The target is an Immunity protein 35 domain-containing protein from Pseudonocardiaceae bacterium.

Target sequence: MNLHVLDETLRRLGIPTTLVSLGSGVDSAWCVVPADSGSWEVYWLSQGTTYSHVVLDDEPTACYCLLGKLVYDQVLAGEFELPG

Starting minibinder: KKRSKRRQILEQALTFADAIVALMKAAGFEEARDQLRDLKEEYKDSDDDDEEADKEMIKKMRELMKAFKDADGISEEKKEVFVDVFEDMLKRLA

Structure prediction before any mutation:
Amino acid sequence: MNLHVLDETLRRLGIPTTLVSLGSGVDSAWCVVPADSGSWEVYWLSQGTTYSHVVLDDEPTACYCLLGKLVYDQVLAGEFELPG
Amino acid sequence: KKRSKRRQILEQALTFADAIVALMKAAGFEEARDQLRDLKEEYKDSDDDDEEADKEMIKKMRELMKAFKDADGISEEKKEVFVDVFEDMLKRLA
Repeated sequence: MNLHVLDETLRRLGIPTTLVSLGSGVDSAWCVVPADSGSWEVYWLSQGTTYSHVVLDDEPTACYCLLGKLVYDQVLAGEFELPG
Repeated sequence: KKRSKRRQILEQALTFADAIVALMKAAGFEEARDQLRDLKEEYKDSDDDDEEADKEMIKKMRELMKAFKDADGISEEKKEVFVDVFEDMLKRLA
């Protein structure tokens, strides 16, 4: 798992790419960003403030974290379509 | 408290399992959610080097994944995506 695979995974799930920013911080998005320490950060960014901020040791773990948060949010919002 | 890389992966796997349980709409859905909650509480209280807790968590997550694969009402394509992610997590624990 890395940012490229995460991007492809989100596309396979039909999750809008406008909800995420991979590699940099973008307002009104879930962000996955490398830190200077070699760790990785995951947060929701709104008007210069970070929310639900998590620091993880490496890129794969940060990708898992973002994916879990996004899918869960999409399911609760009724946006994640199920076949039926 | 500092978590090992192994523990961080397992914690994210548990968070990812929340999404899977939310997707399941089978009659036993409430039991899977309760079982996952109980597993999280037990695992949270274990020491970082508790190998038996790690093994039990992995075992329960494999059981959840099997139930997910068998669940009706979820597209096979989306199931495959979730299975691929989960197996990637487990490979990193090896």

None of these binders has been made or tested, so every structure and binding effect here is a prediction.

With Gln8Asp + Leu23Met, the binder's predicted hold on the target is essentially unchanged. In the binder's first helix, Gln8 rests against target Leu56 and hydrogen-bonds to target Asp57, whereas aspartate just puts one negative charge beside another. Met23 keeps target Val75 but loses Phe80 and Leu82. The contacts don't explain why this costs so little. The starting design remains the incumbent.

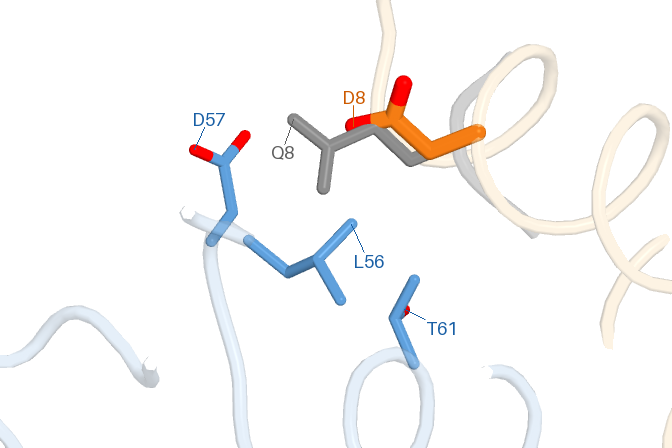
Gln8Asp, with the old side chain in gray, the new one in orange, and target Leu56, Asp57 and Thr61 in blue. Dashes in these pictures mark polar contacts in a single prediction; the text goes by what most predictions agree on, which may be fewer bonds.

What Val81Ile + Asp88Tyr does, basically, is reduce predicted binding sharply. In the incumbent's fourth helix, Val81 sits against target Arg12 and Leu13, and Asp88 hydrogen-bonds to target Tyr64. The larger replacements may crowd the interface, but the variant has no reliable modelled placement to confirm that. Neither edit is kept.

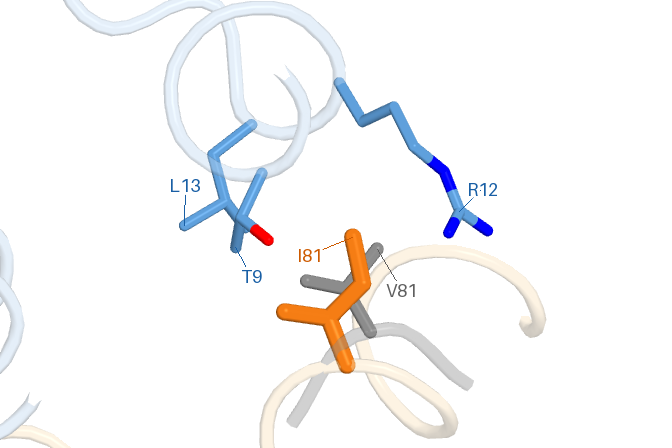
Val81Ile beside target Thr9, Arg12 and Leu13.

The model says Phe82Tyr + Asp88Asn weakens the interface. Tyrosine preserves the phenylalanine's contacts with target Leu13 and Val71, but asparagine loses the hydrogen bond to target Tyr64. The salt bridge from binder Asp84 to target Arg12 also goes. These polar losses could explain the decline, and the pair is dropped.

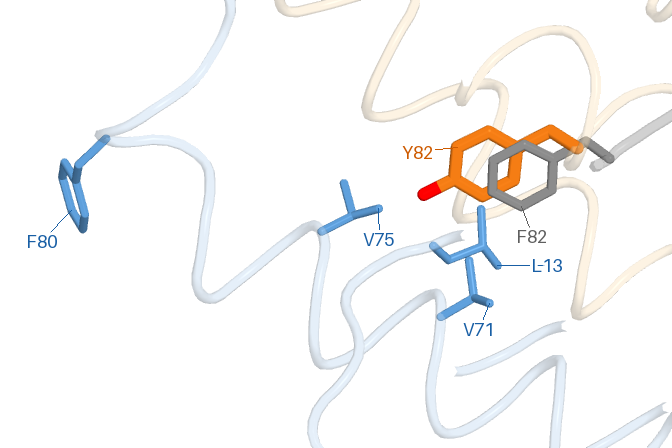
Phe82Tyr among target Leu13, Val71, Val75 and Phe80.

When Ile9Leu is applied, contact with the target should strengthen. Isoleucine at this first-helix position only grazes target Thr61, while leucine settles against target Tyr64. Moving the side chain's branch one carbon outward seems to suit that aromatic ring. Binder Val85 now meets the same tyrosine, and binder Gly73 gains a backbone hydrogen bond with target Leu82. This variant becomes the incumbent.

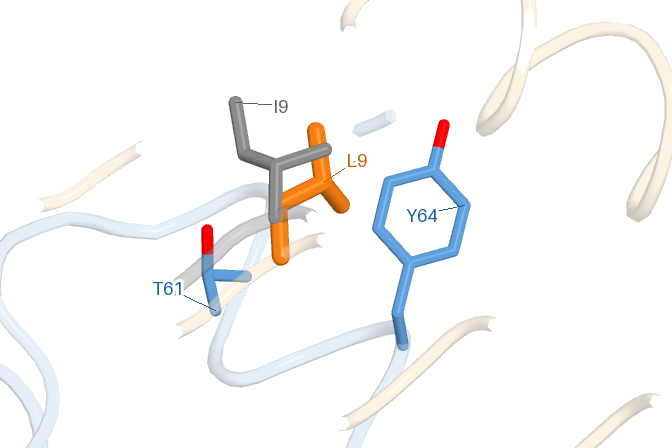
Ile9Leu with target Thr61 and Tyr64.

Against the incumbent, the Leu9Arg + Arg92Glu variant loses on predicted affinity. Binder Leu9 and Arg92 both lean on target Tyr64, with Arg92 also hydrogen-bonding to it. The new Arg9 instead forms a salt bridge with target Asp58, and Glu92 finds no lasting partner. The bridge apparently cannot repay what is lost around the tyrosine, so the incumbent stays.

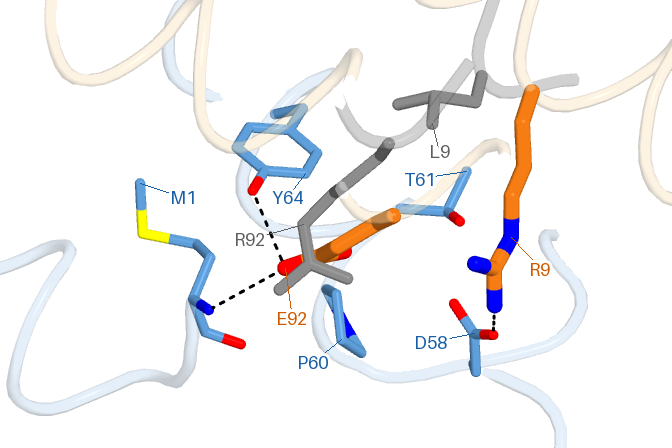
Leu9Arg + Arg92Glu near target Asp58, Pro60, Thr61 and Tyr64.

Lys5Ala + Ala19Ile in the binder, compared with the incumbent, produces tighter computed binding. Binder position 5 touches target Asp57 before and after. Farther along the first helix, the incumbent's Ala19 reaches only target Tyr72, whereas isoleucine spans Gly68, Val71 and Tyr72. Glycine has no side chain, so it plausibly leaves a hollow for isoleucine to fill, although this step doesn't separate the edits. Both are carried forward.

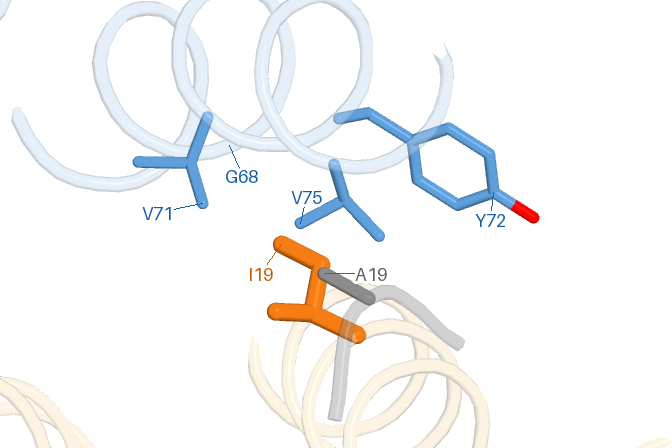
Ala19Ile facing target Gly68, Val71, Tyr72 and Val75.

With Phe82Lys + Met89Leu, the binder's modelled hold loosens greatly. In the incumbent, Phe82 nestles among target Leu13, Val71 and Phe80, while Met89 lies on target Tyr64. Burying a charged lysine in such oily surroundings is probably costly, but the variant's pose is too uncertain to read, and Met89Leu may contribute. Both edits are discarded.

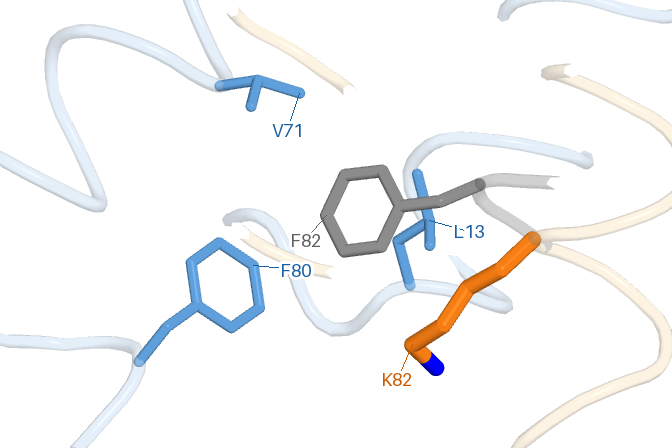
Phe82Lys with target Leu13, Val71 and Phe80.

What Ala5Tyr + Ile19Tyr does is cut expected binding severely. Binder Tyr5 gains a hydrogen bond to target Asp58, but Tyr19 has no stable contact where isoleucine covers target Gly68, Val71 and Tyr72. Binder Phe16 also comes away from that glycine. The space that takes an isoleucine may be too small for a rigid ring. The incumbent keeps Ala5 and Ile19.

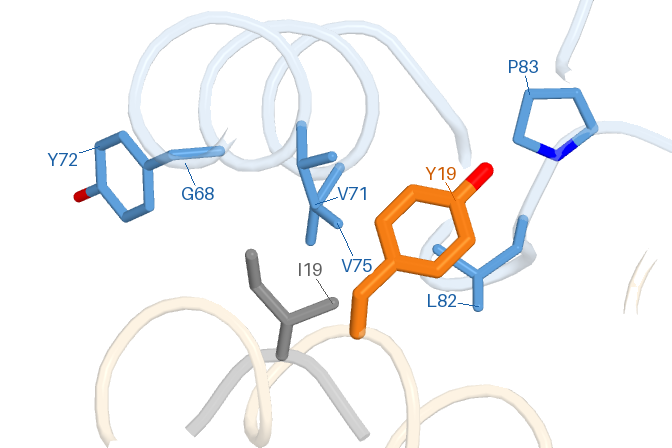
Ile19Tyr near target Gly68, Val71, Tyr72 and Val75.

The model says Gly73Asn + Val81Met leaves the interface about as strong as before. Binder loop position 73 bonds to target Leu82 through its backbone, which asparagine can do too, and methionine takes over valine's contacts with target Arg12 and Leu13. Binder Asp84 loses its salt bridge and binder Leu23 leaves target Phe80, with little net effect. The incumbent is unchanged.

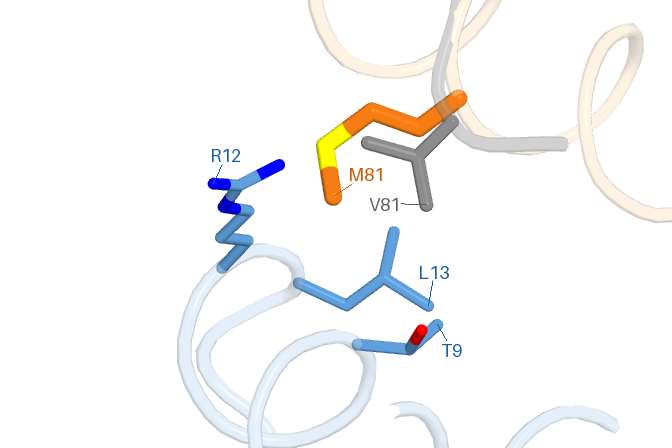
Val81Met alongside target Thr9, Arg12 and Leu13.

When Leu9Ile + Thr15Val is applied, contact with the target should weaken. Binder Val15 sits more closely on target Gly68 than threonine does, but the restored Ile9 only skims target Thr61 and Tyr64, and binder Gly73 loses its backbone hydrogen bond. This fits the earlier preference for leucine, though valine's own effect is unknown. Neither edit stays.

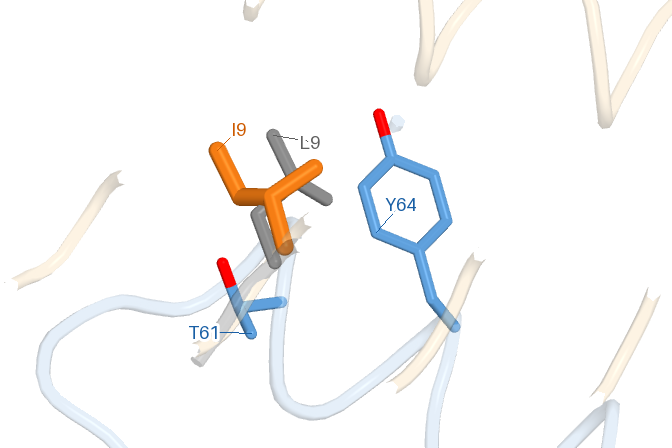
Leu9Ile next to target Thr61 and Tyr64.

Against the incumbent, the Ser4Met + Gln12Phe variant loses heavily on computed affinity. Binder Ser4 only brushes target Asp57, and methionine holds on to nothing. Binder Gln12 lies across target Tyr64 and Cys65, while phenylalanine trades the tyrosine for Leu56 and Thr61. Target Asp57 also loses a salt bridge from binder Lys2 and a hydrogen bond from binder Gln8, suggesting that the added bulk disturbs this end of the helix. The pair is set aside.

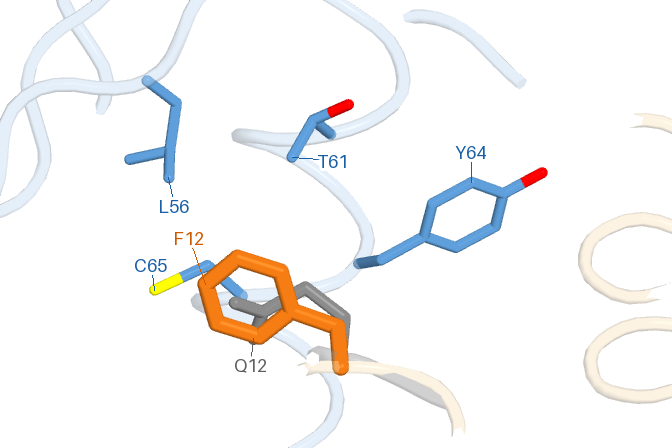
Gln12Phe among target Leu56, Thr61, Tyr64 and Cys65.

Compared with the incumbent, Gln8His + Phe16Asn produces far looser predicted binding. Histidine gives up glutamine's hydrogen bonds to target Asp57. Binder Phe16 covers target Leu67 and Gly68, a nonpolar patch that the small, polar asparagine hardly reaches. Losing those hydrogen bonds is tolerated in the first step, so suspicion falls on the missing ring, without proof. Neither edit is adopted.

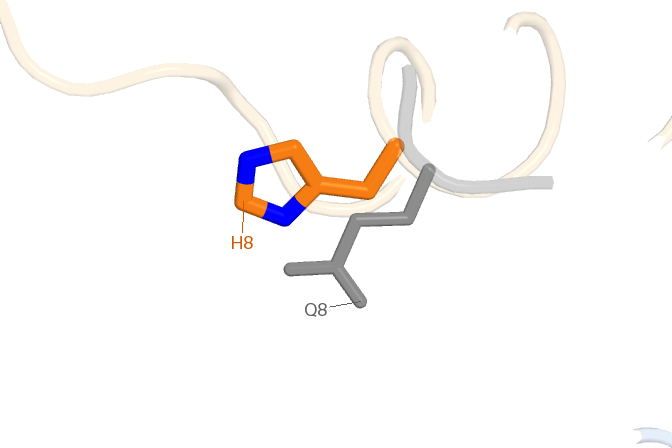
Gln8His, with the old binder laid onto the new pose and no target residue near enough to draw.

With Ser75Leu + Phe82Leu, the binder's predicted hold tightens. In the binder's loop, Ser75 scarcely meets the target, but leucine rests on target Phe80 and Leu82 and makes a backbone hydrogen bond with that phenylalanine. The binder's own new Leu82 keeps target Val71 and Phe80 while releasing Leu13, and binder Lys78 gains hydrogen bonds to the backbone of target Leu13 and Glu79. A greasier loop and a smaller helix residue may let this region fit more closely. Both edits enter the incumbent.

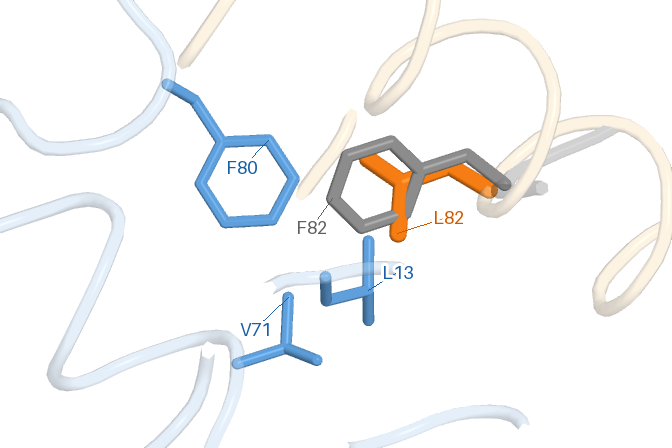
Phe82Leu beside target Leu13, Val71 and Phe80.

What Lys55Arg does, basically, is leave modelled binding as it was. This position is in the binder's third helix, where neither side chain makes sustained contact with the target. The swap also preserves the positive charge, so there is little reason for a change. Lys55 stays.

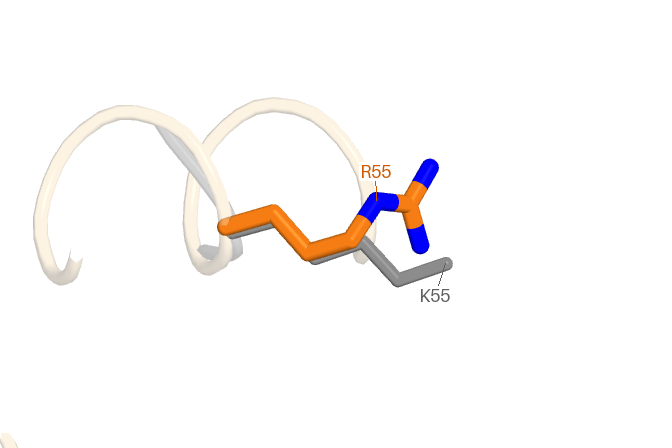
Lys55Arg, with no target residue close enough to show.

The model says Ser4Arg + Ala22Ile weakens the interface. Locally both look attractive: binder Arg4 forms a salt bridge with target Asp57, and Ile22, in the first helix, presses on target Tyr72 and Val75, where alanine makes almost no contact. However, binder Gln8 loses a hydrogen bond to target Asp57, and binder Gly73 and Leu75 lose their backbone bonds to the target. The new contacts may come at the expense of the wider fit, and the incumbent stands.

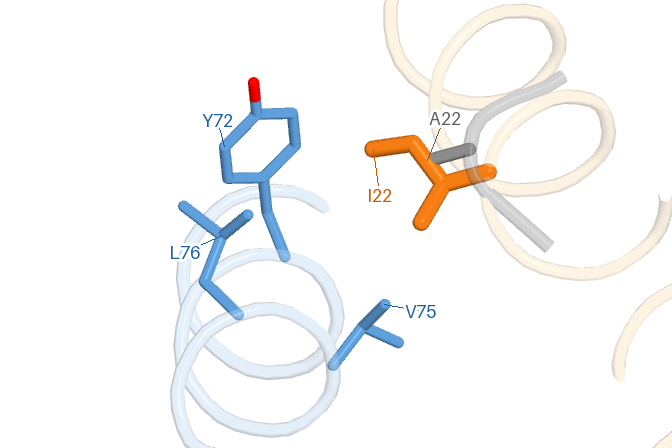
Ala22Ile facing target Tyr72, Val75 and Leu76.

When Leu9Phe + Lys78Met is applied, contact with the target should weaken drastically. Binder Phe9 still meets target Tyr64 and adds Thr61, though binder Gln12 loses that tyrosine. In the fourth helix, methionine lacks the amino group with which Lys78 bonds to the backbone of target Leu13 and Glu79, and it gives up most of lysine's packing too. The lost anchor, crowding by the ring, or both could be responsible. The edits are dropped.

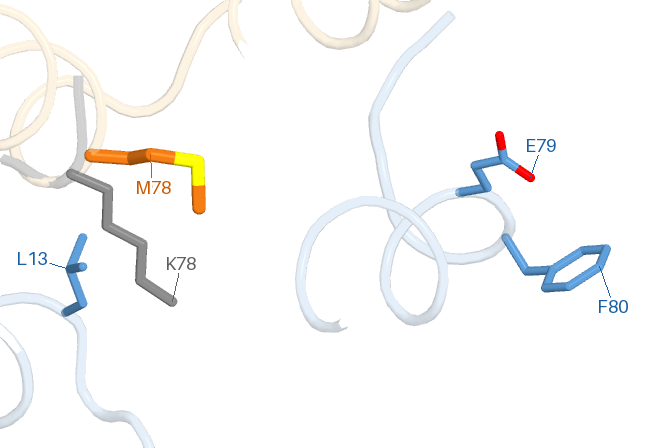
Lys78Met with target Leu13, Glu79 and Phe80.

The best design overall carries Lys5Ala + Ile9Leu + Ala19Ile + Ser75Leu + Phe82Leu. Its interface is modelled with confidence, and it is predicted to bind far better than the start.

Final sequence: KKRSARRQLLEQALTFADIIVALMKAAGFEEARDQLRDLKEEYKDSDDDDEEADKEMIKKMRELMKAFKDADGILEEKKEVLVDVFEDMLKRLA

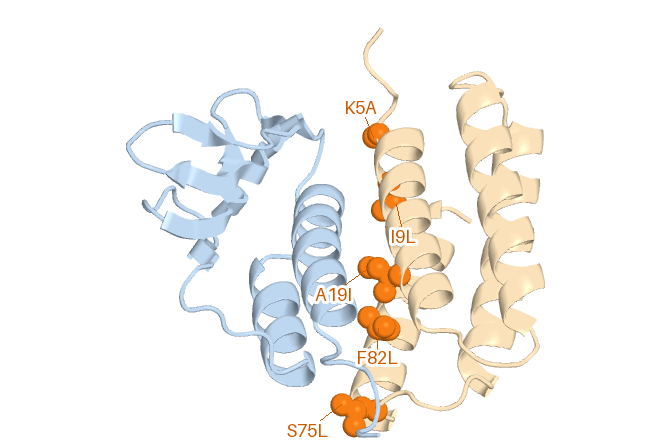
The whole final complex, with the target in pale blue, the binder in pale orange and the side chains that differ from the start as orange spheres.

For this target, the predictions favor medium-sized aliphatic side chains fitted to a largely nonpolar surface. On the binder, that means leucine at 9 against target Tyr64, isoleucine at 19 over target Gly68, Val71 and Tyr72, and leucines at 75 and 82 around target Phe80. Only Leu9 shows its benefit alone; the others arrive in paired edits.

The favored design also keeps binder Phe16 on target Leu67 and Gly68, and surrounds target Tyr64 with binder Gln12, Val85, Met89 and Arg92. Its polar links include Arg92's hydrogen bond to that tyrosine, those from binder Lys78 to the target's backbone, and the backbone bonds of binder Gly73 and Leu75.

The predictions lean against aromatic rings at binder positions 9, 12 and 19, a charge at 9 or 82, a small polar residue at 16, and replacing Lys78, Asp88 or Arg92, though each warning rests on paired edits. They also favor judging the whole interface, since a variant can gain a salt bridge or extra packing and still fall behind as existing contacts come apart.